Fitting a minibinder to a Rhizobium antitoxin

An arginine sits in a loop of this target, offering a long, positively charged side chain to whatever docks beside it. The target is a toxin-antitoxin system antitoxin component of the TIGR02293 family, from the Rhizobium/Agrobacterium group, and the site also takes in nearby helices and the end of its chain.

Target sequence: MRASADIPIRKRLEIASRGQLQAYDGANVSELTKLGFSMEELYRFVAPRRTLARRIANRETLTVSENDGALRVVRVMELAKRVFGDQDRAHRWLRKPNRGMDGVVPLDLLESETGAVLVEQALHQIDHGIYV

The binder has 85 residues and meets the site mainly with its first strand and two helices.

Starting design: SNAKIAYVAKIENGKLKGTLYVREEVPEDLVEIRLNTFKGFAEQFAKIEGVKNITLEIKKGEIDEEIVEEAKAFMKTYVDKFLAQ

A model of the two together, with the target as the first chain:
């Protein structure tokens, strides 16, 4: 009875990354637009346009690499939403050049795991201006 | 408080004055990293506010709740203005 849409998208992506359950492209990918990402951004972070369109249309399982890209985006967005208090502010921050990151646009760093870690570090430093 | 590091900055008399508060237990290499981050925040804030003079200092010691509240206030002000651009 429980549909995959009842499980938060981050949890579904984490399950798929562990290889324990088959990932469902429709629930994992199209729901990223509800977090405010455009399809163009998903082509950048998850899979090229034709590949992603095929994954969605045919309900294909994401590859490990594609799934990790989606999870990276979700992970960073959830942290940013918590830090800034709402989704619009999070997206605005992600798209602005940041002197605290040597002028880098945080969204551009999400193409790699190393870059995503740097974004997460910046978000933690902003969260309270404190480190525990 | 449990805070080990706090960033506080204010605009006074057309100058940005900032303090990086750090507990004694924080390793010096982490202090240097956090100071560089704080400098970035301060420079961006000064640019937004049209201020050219920036003075930053480091204060080592306990971080009480008043400092934590000042740090939260600064960060909220900075974020609000940064995102309004």
């Amino acid at each position: 009875m429980r549909a995959s849409a009842d499980i938060p998208i981050r949890k579904r992506l984490e399950i798929a990354s562990r290889g324990q359950l088959q990932a469902y492209d429709g629930a994992n990918v199209s729901e990223l637009t509800k977090l405010g990402f455009s399809m163009e951004e998903l082509y950048r972070f998850v899979a090229p346009r034709r590949t992603l369109a095929r994954r969605i249309a045919n309900r294909e399982t994401l590859t490990v690499s594609e799934n990790d890209g989606a999870l990276r985006v979700v992970r960073v967005m959830e942290l940013a939403k918590r830090v800034f208090g709402d989704q619009d502010r999070a997206h605005r921050w992600l798209r602005k050049p940041n002197r605290g990151m040597d002028g880098v646009v945080p969204l551009d760093l999400l193409e790699s795991e190393t870059g995503a870690v740097l974004v997460e570090q910046a978000l933690h430093q902003i969260d309270h201006g404190i480190y525990v | 408080s449990n805070a080990k590091i706090a960033y506080v900055a204010k605009i006074e008399n057309g100058k940005l004055k900032g303090t990086l508060y750090v507990r004694e237990e924080v390793p010096e290499d982490l202090v240097e990293i956090r100071l560089n981050t704080f400098k970035g925040f301060a420079e961006q804030f000064a640019k937004i506010e049209g201020v050219k003079n920036i003075t930053l200092e480091i204060k080592k010691g306990e971080i009480d709740e008043e400092i934590v509240e000042e740090a939260k206030a600064f960060m909220k002000t900075y974020v609000d203005k940064f995102l309004a651009q």

All structures and binding outcomes here are computed rather than measured. Each round mutates the best design so far, the incumbent, and is compared with it.

Round 1. What does K4->M + Q44->W + L83->Q do? Binder K4 makes a backbone hydrogen bond with target Y131 and touches V132. Binder Q44 rests on target R99, the loop arginine, and binder L83 nestles among target F84, R89, R92 and W93.

Prediction: The variant comes out behind, with no reliable pose, and the start remains the incumbent. A polar glutamine may suit the aromatic surroundings of L83 poorly, though any of the mutations could be responsible.

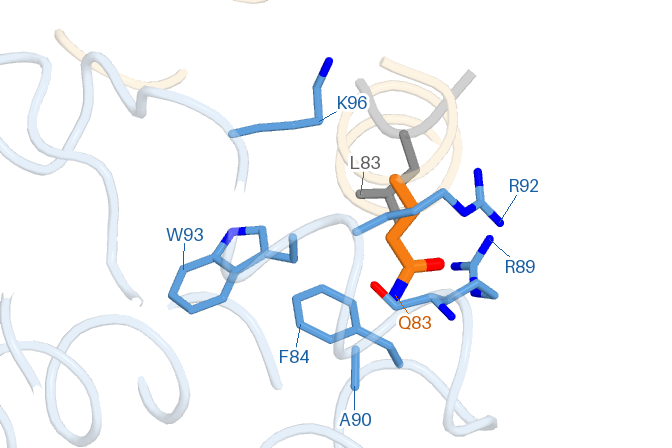
L83->Q overlaid on the earlier pose near target F84, R89, R92 and W93, with the old side chain gray, the new one orange and target residues blue. Here and below, any dashes link polar atoms that lie close in one sampled model; the text goes by what most predictions agree on, which may be fewer bonds.

Round 2. How does L30->F + G40->E + D80->G fare? In the binder's first helix, L30 has no lasting target contact and G40 grazes target R99 and G100. In its second, D80 forms a salt bridge with target R89.

Prediction: Predicted binding is reduced, and the binder's placement is uncertain. Glycine cannot make the salt bridge and tends to loosen helices, which may account for part of the loss.

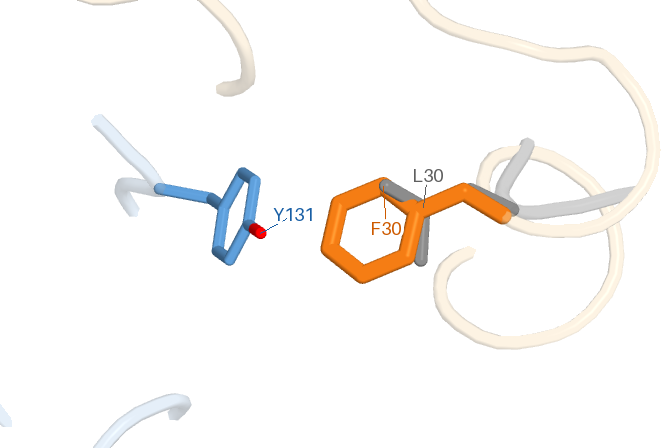
L30->F overlaid on the earlier pose, beside target Y131.

Round 3. What about D80->S alone, replacing the binder's partner for target R89?

Prediction: The mutation is computed to be unfavorable, again without a dependable pose. Serine is short and uncharged, so the likely cost is the charge pair with R89. D80 stays.

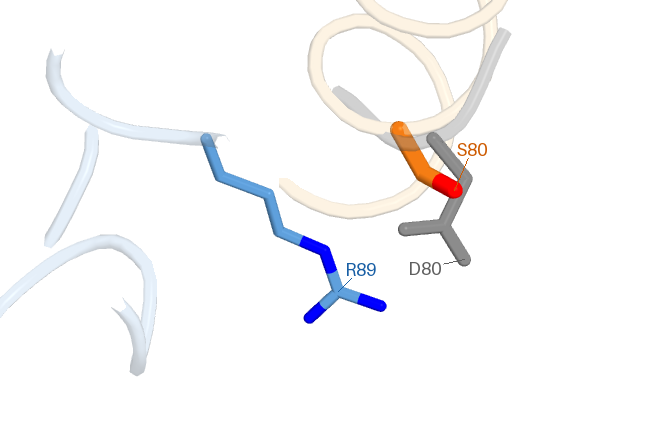
D80->S with target R89.

Round 4. What follows from K47->E? Binder K47, on the first helix, lies close to the similarly charged target R99.

Prediction: Predicted binding is greatly improved, and this becomes the incumbent. E47 forms a salt bridge with R99, apparently turning repulsion into attraction. Elsewhere, binder Y7, F41 and K72 gain contact with target Q125, G100 and H128, respectively.

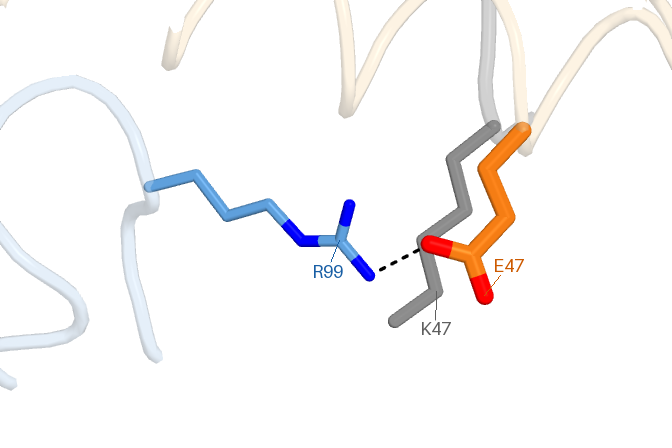
K47->E with target R99.

Round 5. Does I5->Y change anything? Binder I5, in the first strand, lies against target Y131, and their backbones share a hydrogen bond.

Prediction: The mutation is predicted to be neutral and is not kept. Tyrosine preserves both interactions, perhaps because backbone pairing asks little of the side chain.

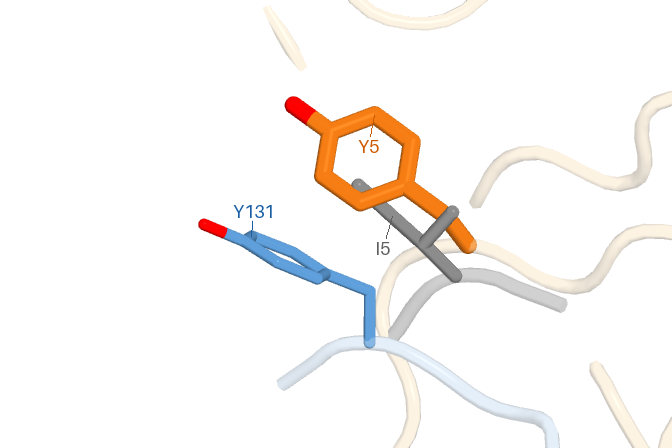
I5->Y with target Y131.

Round 6. Where does I5->F + G14->N + A71->V land? Binder I5 pairs with target Y131, the binder's loop residue G14 has no consistent target contact, and A71 in its second helix touches target G129.

Prediction: It scores below the incumbent. F5 and V71 retain the old contacts, while binder M75 gains target G129 and binder Y7 loses its packing against target Q125. These shifts do not clearly explain the result.

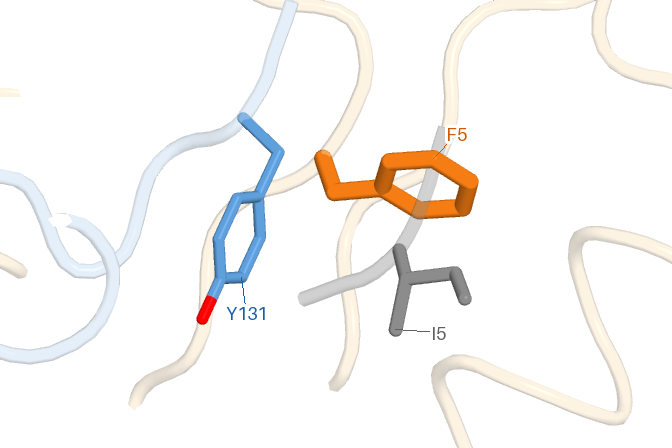
I5->F with target Y131.

Round 7. What happens with E32->Q, which removes a charge from a first-helix position that has no regular contact with the target?

Prediction: Predicted binding is unchanged, so E32 stays. Binder Y7 picks up a hydrogen bond to target Y131, but Q32 remains out of contact, which probably explains the indifference.

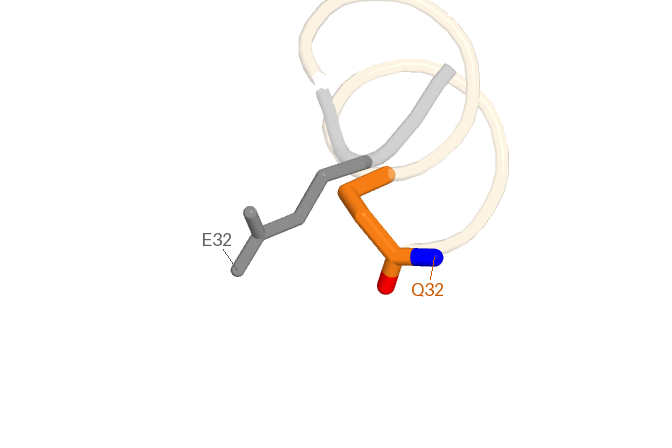
E32->Q, with no target residue near enough to draw.

Round 8. How about I5->K + F41->Y + F82->Y? Binder I5 pairs with target Y131, binder F41 leans on target G100, and binder F82 lies against target W93 and K96.

Prediction: The variant comes out level in the prediction and is set aside. Those contacts all persist, and Y82 adds a hydrogen bond to the backbone of target P97. The mutations may each matter little here, or their effects may cancel.

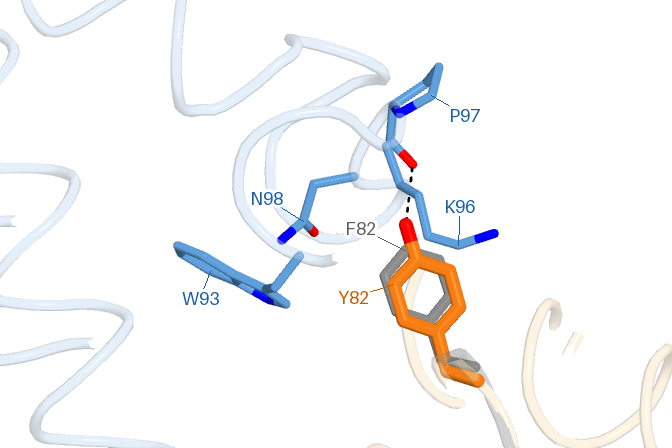
F82->Y with target W93, K96, P97 and N98.

Round 9. What is the effect of E47->T, at the binder glutamate that pairs with target R99?

Prediction: The change is predicted to be deleterious, and E47 stays. Threonine only brushes R99. With both lysine and threonine behind glutamate, the negative charge itself seems useful, beyond simply removing a repulsion.

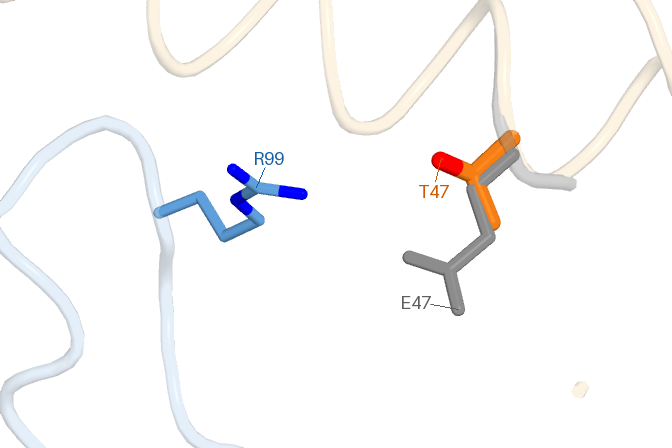
E47->T with target R99.

Round 10. What comes of A3->I + L83->A + A84->L? Binder A3 touches target I130, and binder L83 sits among target F84, R89, R92 and W93. The binder's own A84 has no stable target contact.

Prediction: The variant scores far below the incumbent and cannot be placed with confidence. Alanine probably leaves a gap where leucine sat. That agrees with round 1, although neither round isolates position 83.

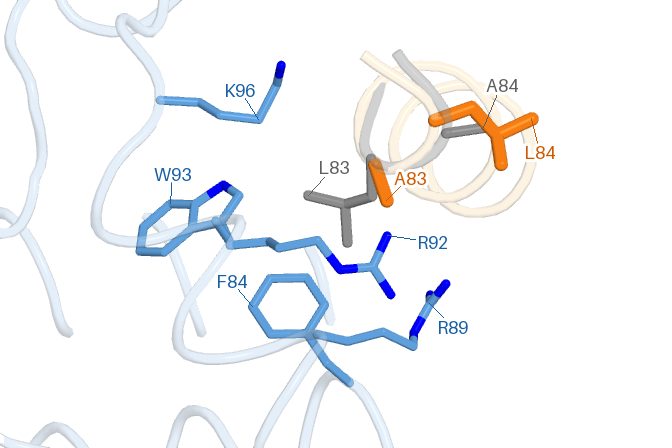
L83->A + A84->L overlaid on the earlier pose, with target F84, R89, R92 and W93.

Round 11. And A3->I + Y7->N + F41->S? Binder A3 contacts target I130, binder Y7 touches and hydrogen bonds to target Q125, and binder F41 covers target G100.

Prediction: Predicted binding is sharply reduced. I3 still meets I130, N7 makes a backbone hydrogen bond with target G129, and S41 scarcely reaches G100. Other contacts rearrange, with binder V68 leaving target I130. Losing two aromatic rings is a plausible cause, but A3->I, shared with round 10, cannot be cleared.

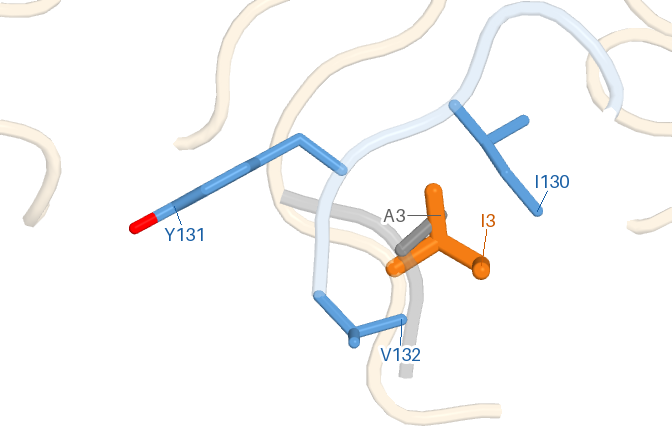
A3->I with target I130, Y131 and V132, the old binder overlaid on the new pose.

Round 12. How does M75->R compare? Binder M75, in the second helix, presses against target I126.

Prediction: It is computed to be strongly unfavorable, and no trustworthy pose emerges. The likely problem is forcing a large charged group against a hydrophobic side chain. M75 stays.

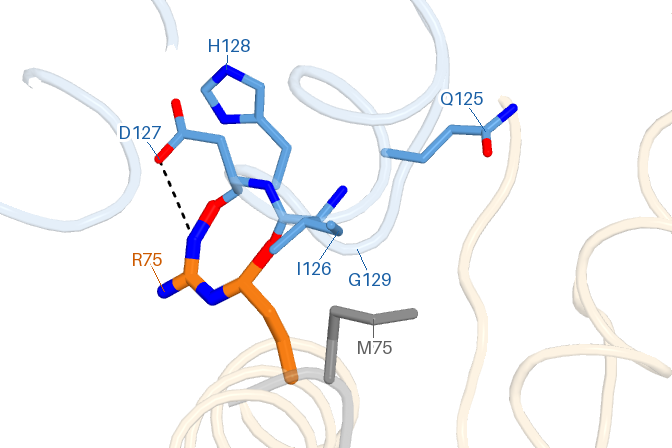
M75->R with target Q125, I126, H128 and G129.

Round 13. What does I5->M + Q44->D + V79->I bring? Binder I5 pairs with target Y131, binder Q44 rests on target R99, and binder V79 touches target F84 and I126.

Prediction: The variant comes out ahead in the prediction, and all three mutations enter the incumbent. D44 keeps the contact with R99 and adds a salt bridge and a hydrogen bond to its backbone, while binder E43 now touches it too. M5 and I79 keep their predecessors' partners. The new charge pair is a tempting explanation, but the larger I79 might also fit more snugly, and the credit cannot be divided.

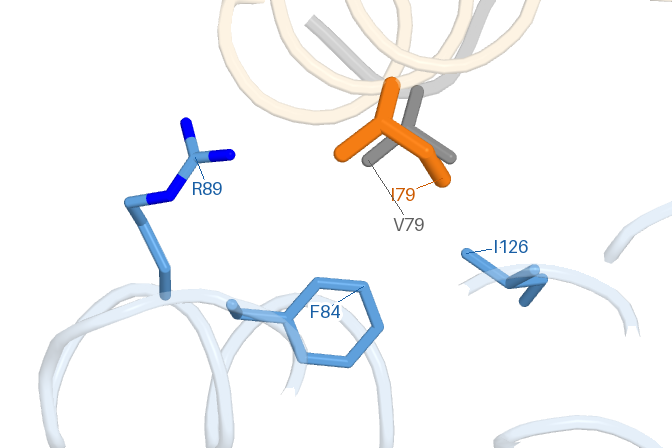
V79->I with target F84, R89 and I126.

Round 14. What about R34->N + A71->F + Q85->K? Binder R34 lies against target Y131, binder A71 now only skims target H128, G129 and I130, and binder Q85 just reaches target K96.

Prediction: The combination is predicted to be strongly deleterious, with no settled pose, and is dropped. Phenylalanine may crowd the target at position 71, or the short asparagine may lose Y131, but neither idea is tested separately.

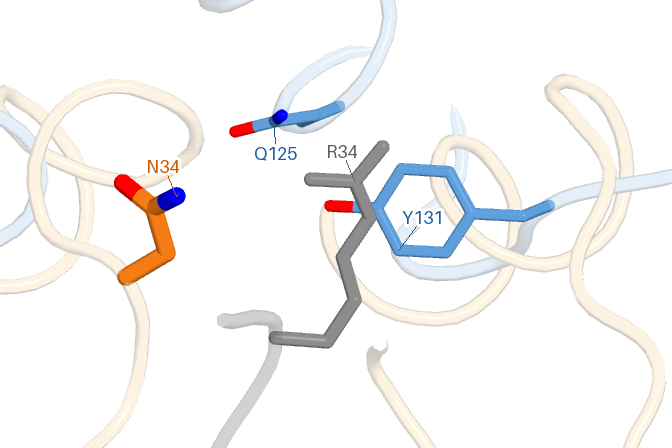
R34->N overlaid on the earlier pose, with target Q125 and Y131.

Round 15. How does F41->Y do on its own? Binder F41 currently contacts target G100 and I126.

Prediction: It scores above the incumbent and replaces it. Y41 keeps G100 but not I126. Binder T37 gains target G100, and binder Y7 and M75 gain packing against target Q125, with M75 leaving target G129. The new hydroxyl has no evident hydrogen bond to the target, so the benefit may come from a resettling of the interface. In round 8, the accompanying mutations or the different incumbent may have hidden it.

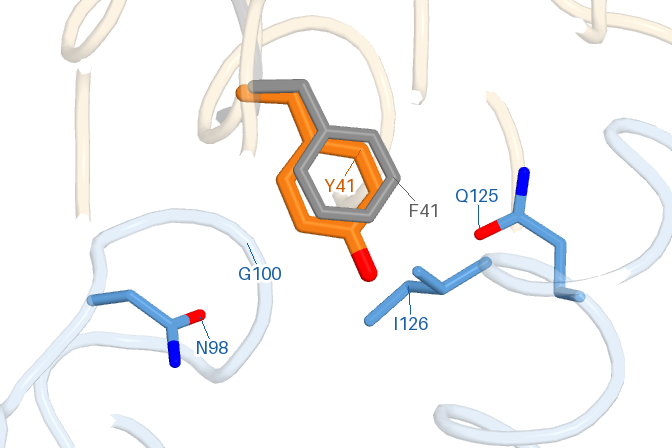
F41->Y with target N98, G100, Q125 and I126.

Round 16. What results from V68->A, shortening a side chain in the binder's second helix that touches target I130?

Prediction: Predicted binding is essentially unchanged, and V68 stays. Alanine makes only glancing contact with target H128 and I130, suggesting that this packing contributes little.

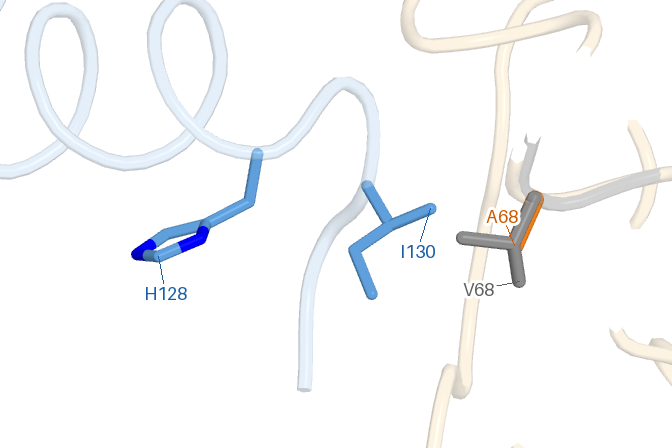
V68->A with target H128 and I130.

The best design overall is the one from round 15, carrying I5->M + F41->Y + Q44->D + K47->E + V79->I. It comes out far ahead of the start in the prediction, and its interface is modelled with confidence.

Final design: SNAKMAYVAKIENGKLKGTLYVREEVPEDLVEIRLNTFKGYAEDFAEIEGVKNITLEIKKGEIDEEIVEEAKAFMKTYIDKFLAQ

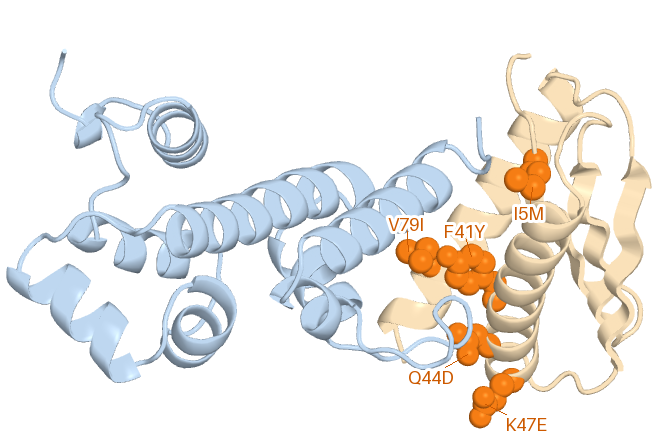
The final complex, with the target pale blue, the binder pale orange and side chains that differ from the start as orange spheres.

What does this target want? Most clearly, the predictions favor acidic side chains facing its arginines: binder E47 opposite target R99 and binder D80 opposite target R89, each supported by a mutation made alone. Binder D44 also pairs with R99, though it is judged only in combination.

They also favor a hydrophobic face on the binder's second helix, where M75, I79, F82 and L83 together cover target I126, F84 and W93, and a tyrosine at binder position 41 against target G100. Binder residues 4 and 5 hold target Y131 through the backbone, a pairing that survives varied side chains at position 5, while binder Y7 and R34 lie against the same tyrosine.

The predictions argue against a positive charge at binder position 47 or 75, and against removing the acid at 47 or 80. Less certainly, since the evidence comes from combined mutations, they disfavor a small or polar residue at 83, shorter side chains at 7, 34 and 41, and added bulk at 3 and 71.